User: A tryptophan sits in a loop of ribonuclease HII from Actinomycetota, at the site a helical minibinder is modelled to cover. How do the two meet?

Target: MSELPRGSTIRKDAGLYGYERALRRHGIEPIAGVDEAGRGACAGPLVAGAAILPPGKAGIVPGLADSKLLTERARERCYEQIVRRAVSWSVVVVSHEECDRLGMHVANVEALRRAVALLDLPPAYVLTDGFPVDGLGVPGLAVWKGDRVAACISAASVLAKVTRDRIMTELDASWPAYDFKTHKGYITEVHSAALTAHGPSPIHRMRFVNVRRAAGLEPLDPVQNGEEAVELVEVTEGTR

Starting binder: MSKELRKEFEKLDKAYEKVRKRVKKNGPSKEDKKELKKLIEALKKLFSEIDDEDEELFHESQILMAFMEYLLRSFRNI

Here is the predicted structure of the unmutated complex.
């Protein structure tokens, strides 16, 4: 048997698969990645994805990268590869109504917990992108820039993003004045103009300060105000 | 500065590997738990000093932290 590198070492050329390889060399497996899409949007659902990729070449997903850097077409191709290759995967859709009931932080944590719980192979370890998730029942790591160094995080991100984008595209047909198919519920110049002209749609998240303003309502008080109380920064079209 | 931090990281990694091997061979002990906790604190200090631009050392340190904390789980009953 060839001698393996030390367990904590990440080789320079390991790239996206480095964390999983290091963890597996140390005997930590199965490893799930979990991530969400839509936490910063002021309309539509929050979606969480989770994925366990097999070791070795079977777990290499061609073209997989940070989901935000992929074109829509490339993300769809990655999605198809992930669902074929993953040992286990899941998606969870949390409605805008549930987001309003819970608040975005609680909704996000619950979505990530449920995505992990729905995996049909229980993980021994969970990787998240940059922020810890309590209550998973297994050890985990919040990985800085995790979608660059953990393929299972990138896979989870693609699952969540593609699922959410499909939903927002469908919702565009029901509420065409807002152009949800383009901005996916994130605030853009077009979305801001539509909110000013029409007020919020039934799928807008009513805790968000910009949505409340468009409805002629006061912001929620500081006790109830989490990240929804912060003025959203407009995104450029196509960057999401 | 990053060369000095790299040397400190390698020192912690070696010390961790010695603890891990002892625990694997002999089972967990109170002495190993105490040493592992000291290594975790030293690694946290190192981690706070790493330049964000030194991504390689940052990630290796993060992985080593994960290994140390994972091993610490084997000391729950001590």
């Amino acid at each position: 048997m060839s001698e393996l590198p030390r367990g904590s070492t990440i080789r320079k050329d390991a790239g996206l698969y480095g964390y999983e390889r290091a963890l597996r060399r140390h005997g930590i497996e199965p490893i799930a990645g979990v991530d969400e899409a839509g936490r910063g949007a002021c309309a539509g659902p929050l979606v969480a994805g989770a994925a366990i990729l097999p070791p070795g070449k079977a777990g290499i997903v061609p073209g997989l990268a940070d989901s935000k850097l992929l074109t829509e077409r490339a993300r769809e191709r990655c999605y198809e590869q992930i669902v074929r290759r993953a040992v286990s995967w899941s998606v969870v859709v949390v409605s805008h109504e549930e987001c309003d009931r819970l608040g975005m932080h609680v909704a996000n944590v619950e979505a990530l917990r449920r995505a992990v719980a729905l995996l049909d192979l229980p993980p021994a370890y969970v990787l998240t992108d940059g922020f810890p998730v309590d209550g998973l029942g297994v050890p985990g790591l919040a990985v800085w820039k995790g979608d660059r160094v953990a393929a299972c995080i990138s896979a989870a991100s693609v699952l969540a993003k593609v699922t959410r984008d499909r939903i927002m595209t469908e919702l565009d047909a029901s509420w065409p004045a807002y152009d949800f198919k383009t901005h996916k519920g994130y605030i853009t110049e077009v979305h801001s103009a539509a909110l000013t002209a029409h007020g919020p749609s039934p799928i807008h998240r009513m805790r968000f300060v910009n949505v409340r303003r468009a409805a002629g309502l006061e912001p929620l008080d500081p006790v109830q105000n989490g990240e929804e109380a912060v003025e959203l920064v407009e995104v450029t079209e196509g960057t999401r | 500065m990053s060369k000095e931090l790299r040397k400190e990281f390698e020192k912690l990694d070696k010390a961790y590997e010695k603890v891990r091997k002892r625990v694997k061979k002999n089972g967990p002990s109170k002495e190993d738990k105490k040493e592992l906790k000291k290594l975790i604190e030293a690694l946290k200090k190192l981690f706070s000093e790493i330049d964000d631009e030194d991504e390689e050392l940052f990630h290796e340190s993060q992985i080593l932290m994960a290994f140390m904390e994972y091993l610490l789980r084997s000391f729950r009953n001590i």

Expert: That tryptophan is the target's W144, against which binder helix 3 lays E55, F58 and H59. Further along, I63 and F67 cover a target helix bearing Y19, A22, L23 and H26, which binder helix 1 also reaches. All structures and binding outcomes here are computed, with no experimental support. Each binder mutant is compared with the reference, the best design so far.

User: Does D13E with E60Y and A66V improve binding, or is it a liability?

Expert: It's a large predicted liability. The original residues touch target R6, S8, T9 and L141, but the mutant has no reliable placement, and no single mutation can be blamed.

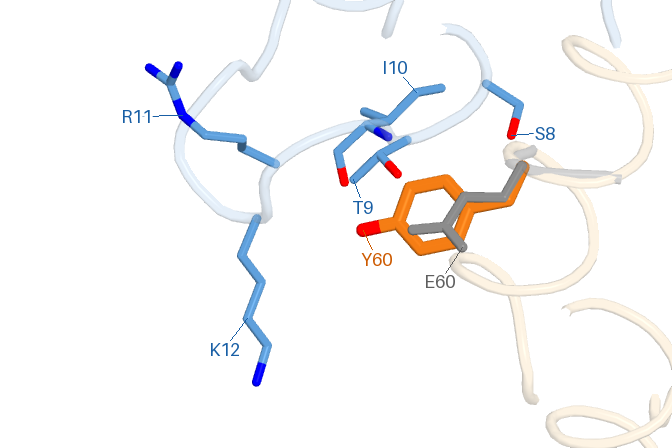
E60Y overlaid on the reference pose near target T9 and I10, with the old side chain gray, the new orange and the target blue. Dashes in these pictures mark polar contacts in a single prediction; only those that persist from model to model count as bonds in the text.

User: True or false: the Q62V, Y70Q mutant binds less tightly than the reference.

Expert: True, much less tightly in prediction. Q62 hydrogen-bonds to target Y19 and W144, while Y70 rests on target I28, Y125 and P139. With both replaced, no convincing complex emerges.

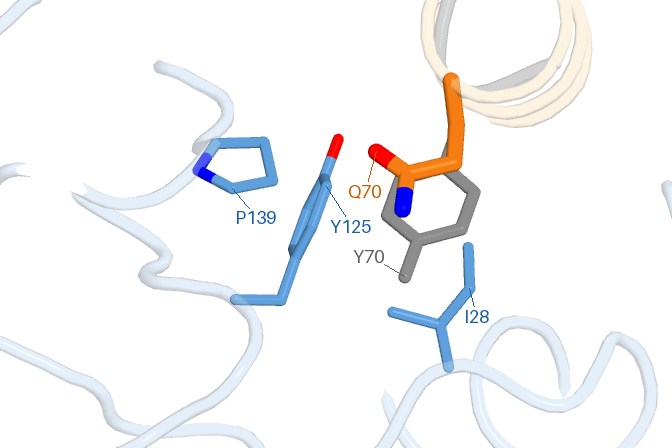
Y70Q overlaid on the reference pose beside target I28, Y125 and P139.

User: Does D13E alone give better affinity?

Expert: Yes, far better predicted affinity, making this the reference. D13 pairs with target R6 and S8; the longer glutamate instead lies against target I10 and hydrogen-bonds to its backbone. The binder shifts, bringing its E60, L64 and F67 onto I10 too. Burying that hydrophobic side chain plausibly explains the gain.

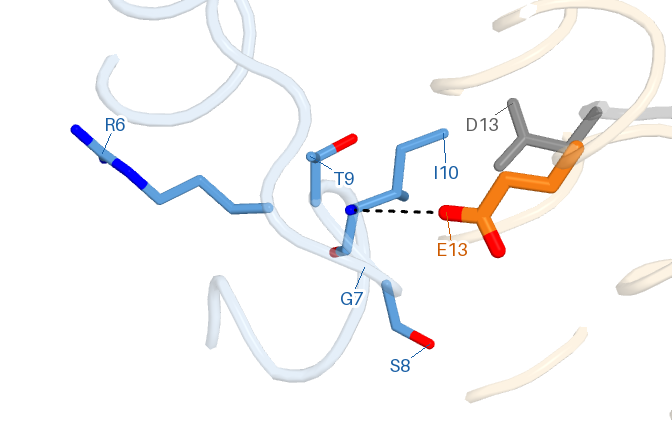
D13E beside target R6, S8 and I10.

User: So if I introduce E17F, K44R and F67A, does binding go down?

Expert: Yes, predicted binding drops sharply. F67 spans target I10, A22, L23 and H26, whereas alanine reaches only H26, probably leaving a hollow. In the shifted pose F17 also meets H26; position 44 makes no lasting contact either way.

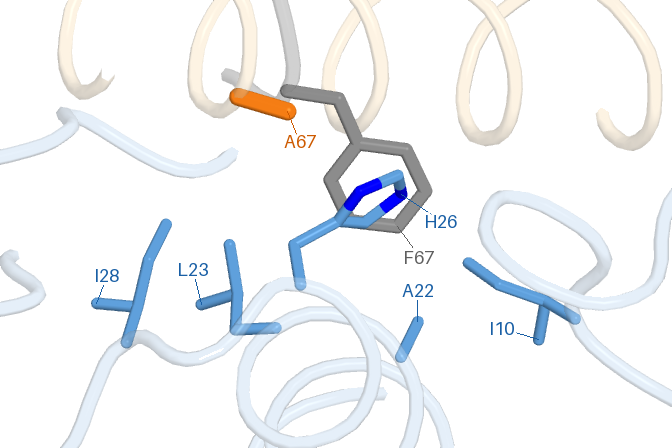
F67A among target I10, A22, L23 and H26.

User: Is Q62L predicted to strengthen or weaken binding?

Expert: To weaken it greatly, leaving the pose uncertain. Glutamine hydrogen-bonds to target Y19 and the backbone of A142 and W144. Leucine is similar in size but cannot make those bonds, suggesting that the amide matters.

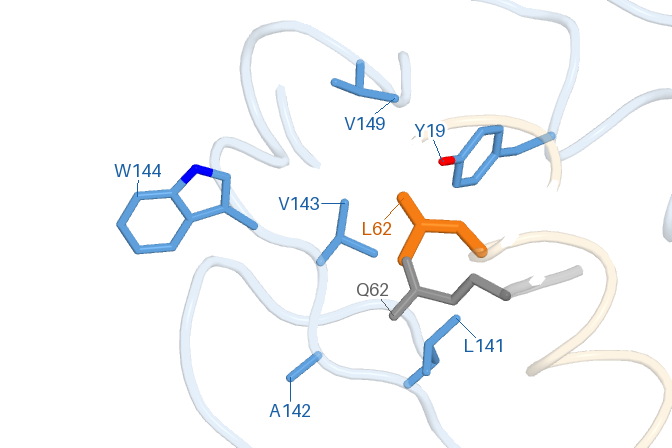
Q62L near target Y19, A142 and W144.

User: Do E60Q and L64F improve binding, or are they a liability?

Expert: They're a serious predicted liability, with no dependable pose. E60 and L64 both flank target I10, and E60 also touches target R11. Lost charge or added bulk could be responsible.

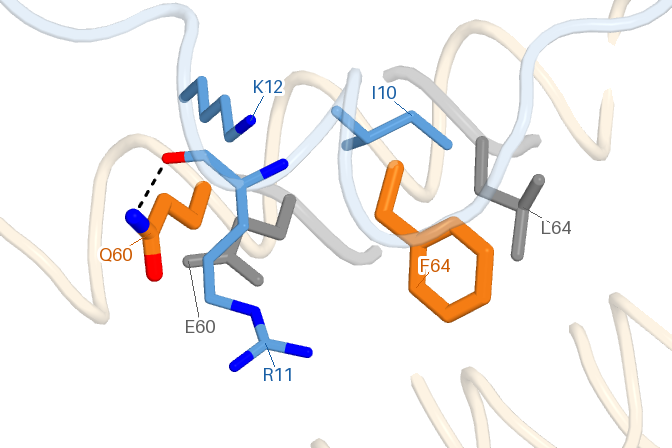
E60Q and L64F near target I10, R11 and K12.

User: True or false: R6F with L64I binds less tightly.

Expert: True, by a wide predicted margin. Binder position 6 trades a like-charge neighbour, target R11, for packing on target P5. But whereas L64 sits on target I10, I64 only grazes T9, and the shifted binder's F67 leaves I10 too. That looser enclosure may be the cost.

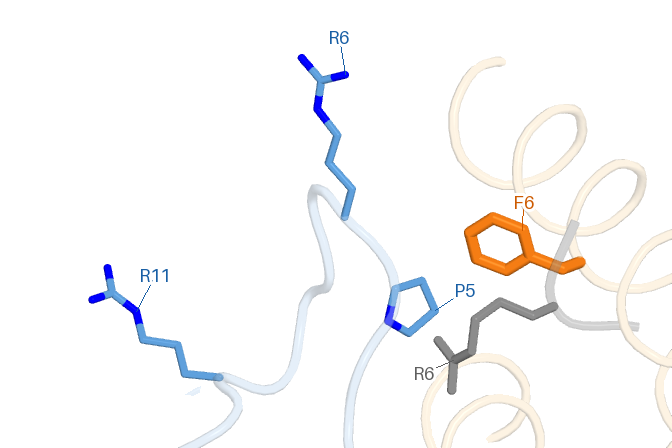
Binder R6F near target P5, R6 and R11.

User: Do E17F, K21A and K37E give better affinity?

Expert: Yes, better predicted affinity, and all three join the reference. Unlike E17, F17 settles against target L4 and H26, and binder R20 gains packing and a hydrogen bond with H26. Positions 21 and 37 make no stable contacts before or after, so F17 is the likeliest contributor, though it isn't isolated.

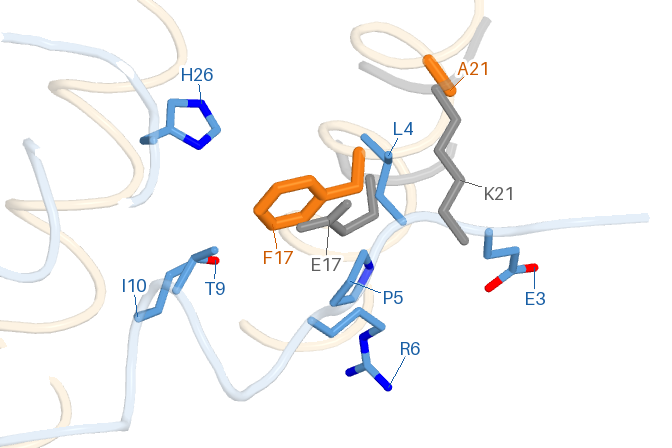
E17F and K21A with target L4 and H26.

User: So if I introduce Y16T, I63A and F67Y, does binding go down?

Expert: Yes, modelled binding falls steeply, with no clear docking position. Y16 holds target H26, I63 covers target Y19 and A22, and F67 fills the adjoining patch. Shrinking two side chains and making the third more polar probably undermines that packing.

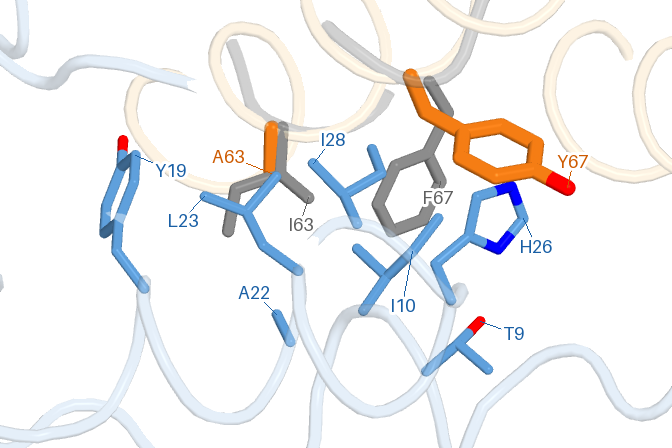
F67Y and I63A overlaid on the reference pose near target Y19, A22 and H26.

User: Are R6W, E55W and Q62W predicted to strengthen or weaken binding?

Expert: To weaken it severely, without a trustworthy pose. The mutations remove a like charge near target R11, but also E55's salt bridge to target K145 and Q62's amide. Bulky rings apparently cannot compensate.

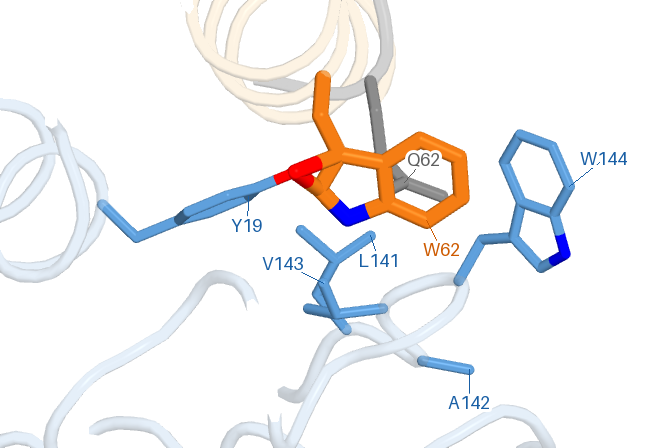
Q62W near target Y19, L141 and W144.

User: Do R6I, E13R and F67E help binding or hurt it?

Expert: They hurt predicted binding badly. E13 and F67 both touch target I10 in the reference; the mutant sits differently, with none of its new residues engaged. A charge at 67 probably suits that hydrophobic patch poorly.

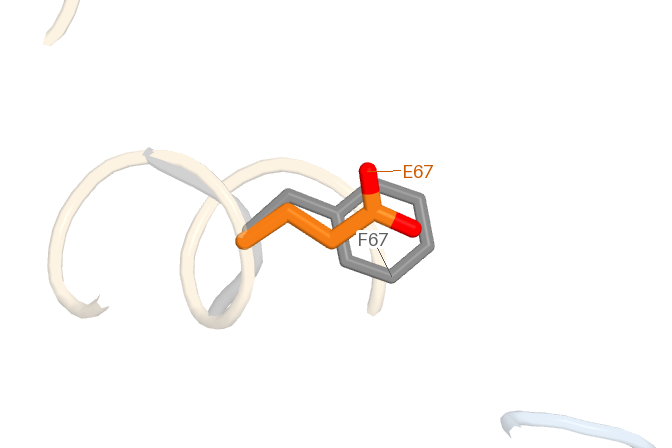
F67E, with the reference binder overlaid on the mutant's pose.

User: True or false: K18E binds less tightly.

Expert: False; predicted binding is roughly equal, and the reference stays. Neither side chain keeps hold of the target, which may explain why reversing the charge matters little.

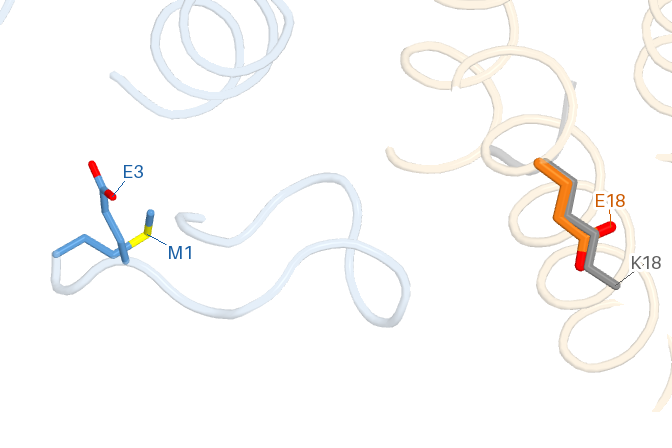
K18E with target M1 and E3.

User: Do Y16N and A66Y give better affinity?

Expert: No, much poorer predicted affinity, and no settled pose. Y16's ring and hydrogen bond at target H26 are removed. Meanwhile, tyrosine may crowd the space where A66 brushes target L23, Y125 and L141.

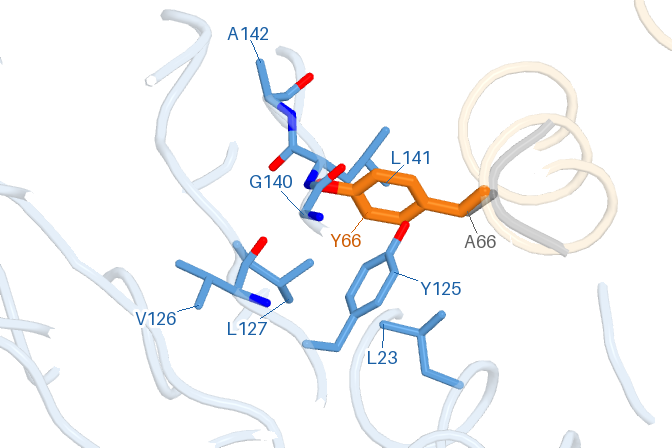
A66Y overlaid on the reference pose near target L23, Y125 and L141.

User: So if I introduce R6D and F67Y, does binding go down?

Expert: Yes, it's predicted to drop substantially. D6 finds no steady partner, despite reversing the charge near target R11. Y67 adds a hydrogen bond to target A22's backbone but loses target T9 and I10, and binder E13 also leaves I10. Uncovering I10 may outweigh the new bond.

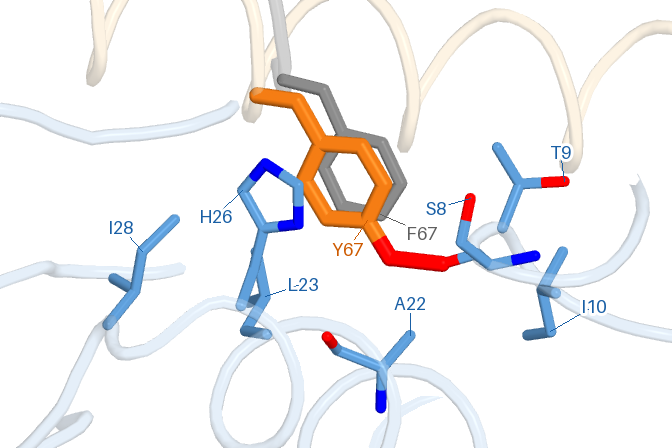
F67Y among target I10, A22, L23 and H26.

User: Is E13N predicted to strengthen or weaken binding?

Expert: To weaken it greatly. Glutamate leans on target I10, whereas asparagine only skims target G7, and binder F9 and F67 lose I10 too. Aspartate is similarly short and also fares worse, so reach seems important.

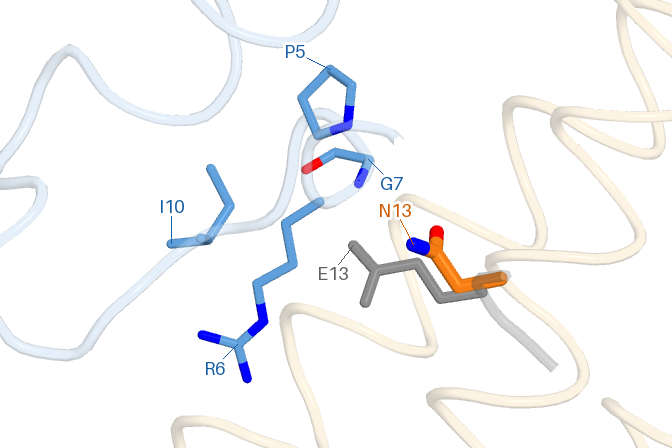
E13N near target G7 and I10.

User: Do R20K and H59N improve binding, or are they a liability?

Expert: They're a major predicted liability, leaving the placement unresolved. R20 hydrogen-bonds to target H26, while H59 nestles among target Y19, W144 and V149, hydrogen-bonding to Y19. The replacements remain polar, but either may lack the necessary shape.

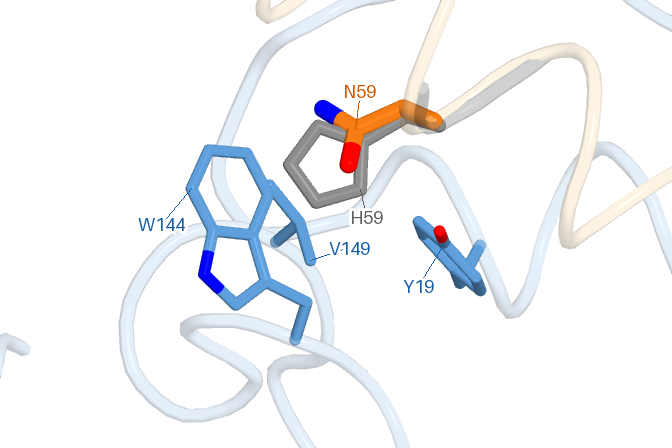
H59N overlaid on the reference pose among target Y19, W144 and V149.

User: True or false: F58L with E69T binds less tightly.

Expert: False; it's predicted to bind more tightly, and both mutations are kept. L58 retains F58's contact with target W144 and adds target R240. T69 hydrogen-bonds to target Y125, where E69 has no stable partner. Binder Q62 swaps its hydrogen bond to Y19 for packing, and M65 replaces it against target L141. Either mutation could drive the gain.

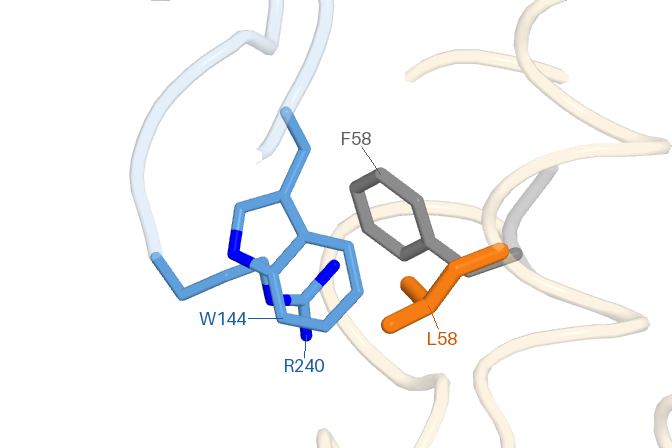
F58L beside target W144 and R240.

User: Which design is best overall?

Expert: The one carrying D13E, E17F, K21A, K37E, F58L and E69T, predicted to bind far better than the start: MSKELRKEFEKLEKAYFKVRARVKKNGPSKEDKKELEKLIEALKKLFSEIDDEDEELLHESQILMAFMTYLLRSFRNI

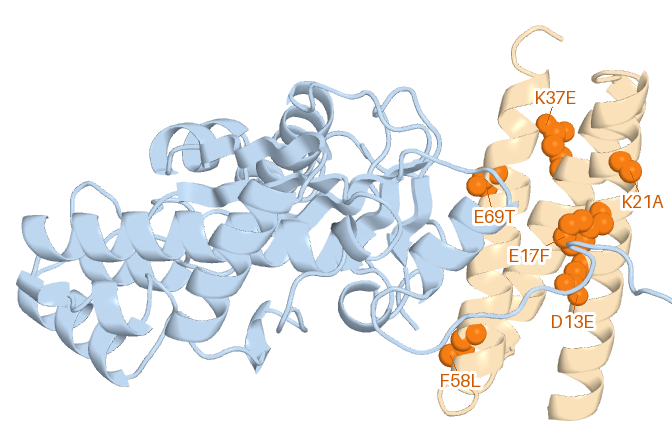
The final complex, with the target pale blue, the binder pale orange and mutated side chains as orange spheres.

User: What does this target want from a binder?

Expert: The predictions favor enclosing target I10 with binder F9, E13, E60, I63, L64 and F67. Glutamate's reach appears valuable at 13, as does a nonpolar ring at 67. Around target Y19 and W144, they favor binder H59 and a glutamine at 62 that bonds to the target backbone. Binder Y16, F17 and R20 surround target H26, while L58 and T69, supported only as a pair, meet target W144 and Y125.

The clearest things to avoid are shortening binder residue 13 and making 62 hydrophobic. Combined mutations also caution against small or polar residues at 67, bulk at 66, shrinking 16 or 63, and replacing H59 or L64.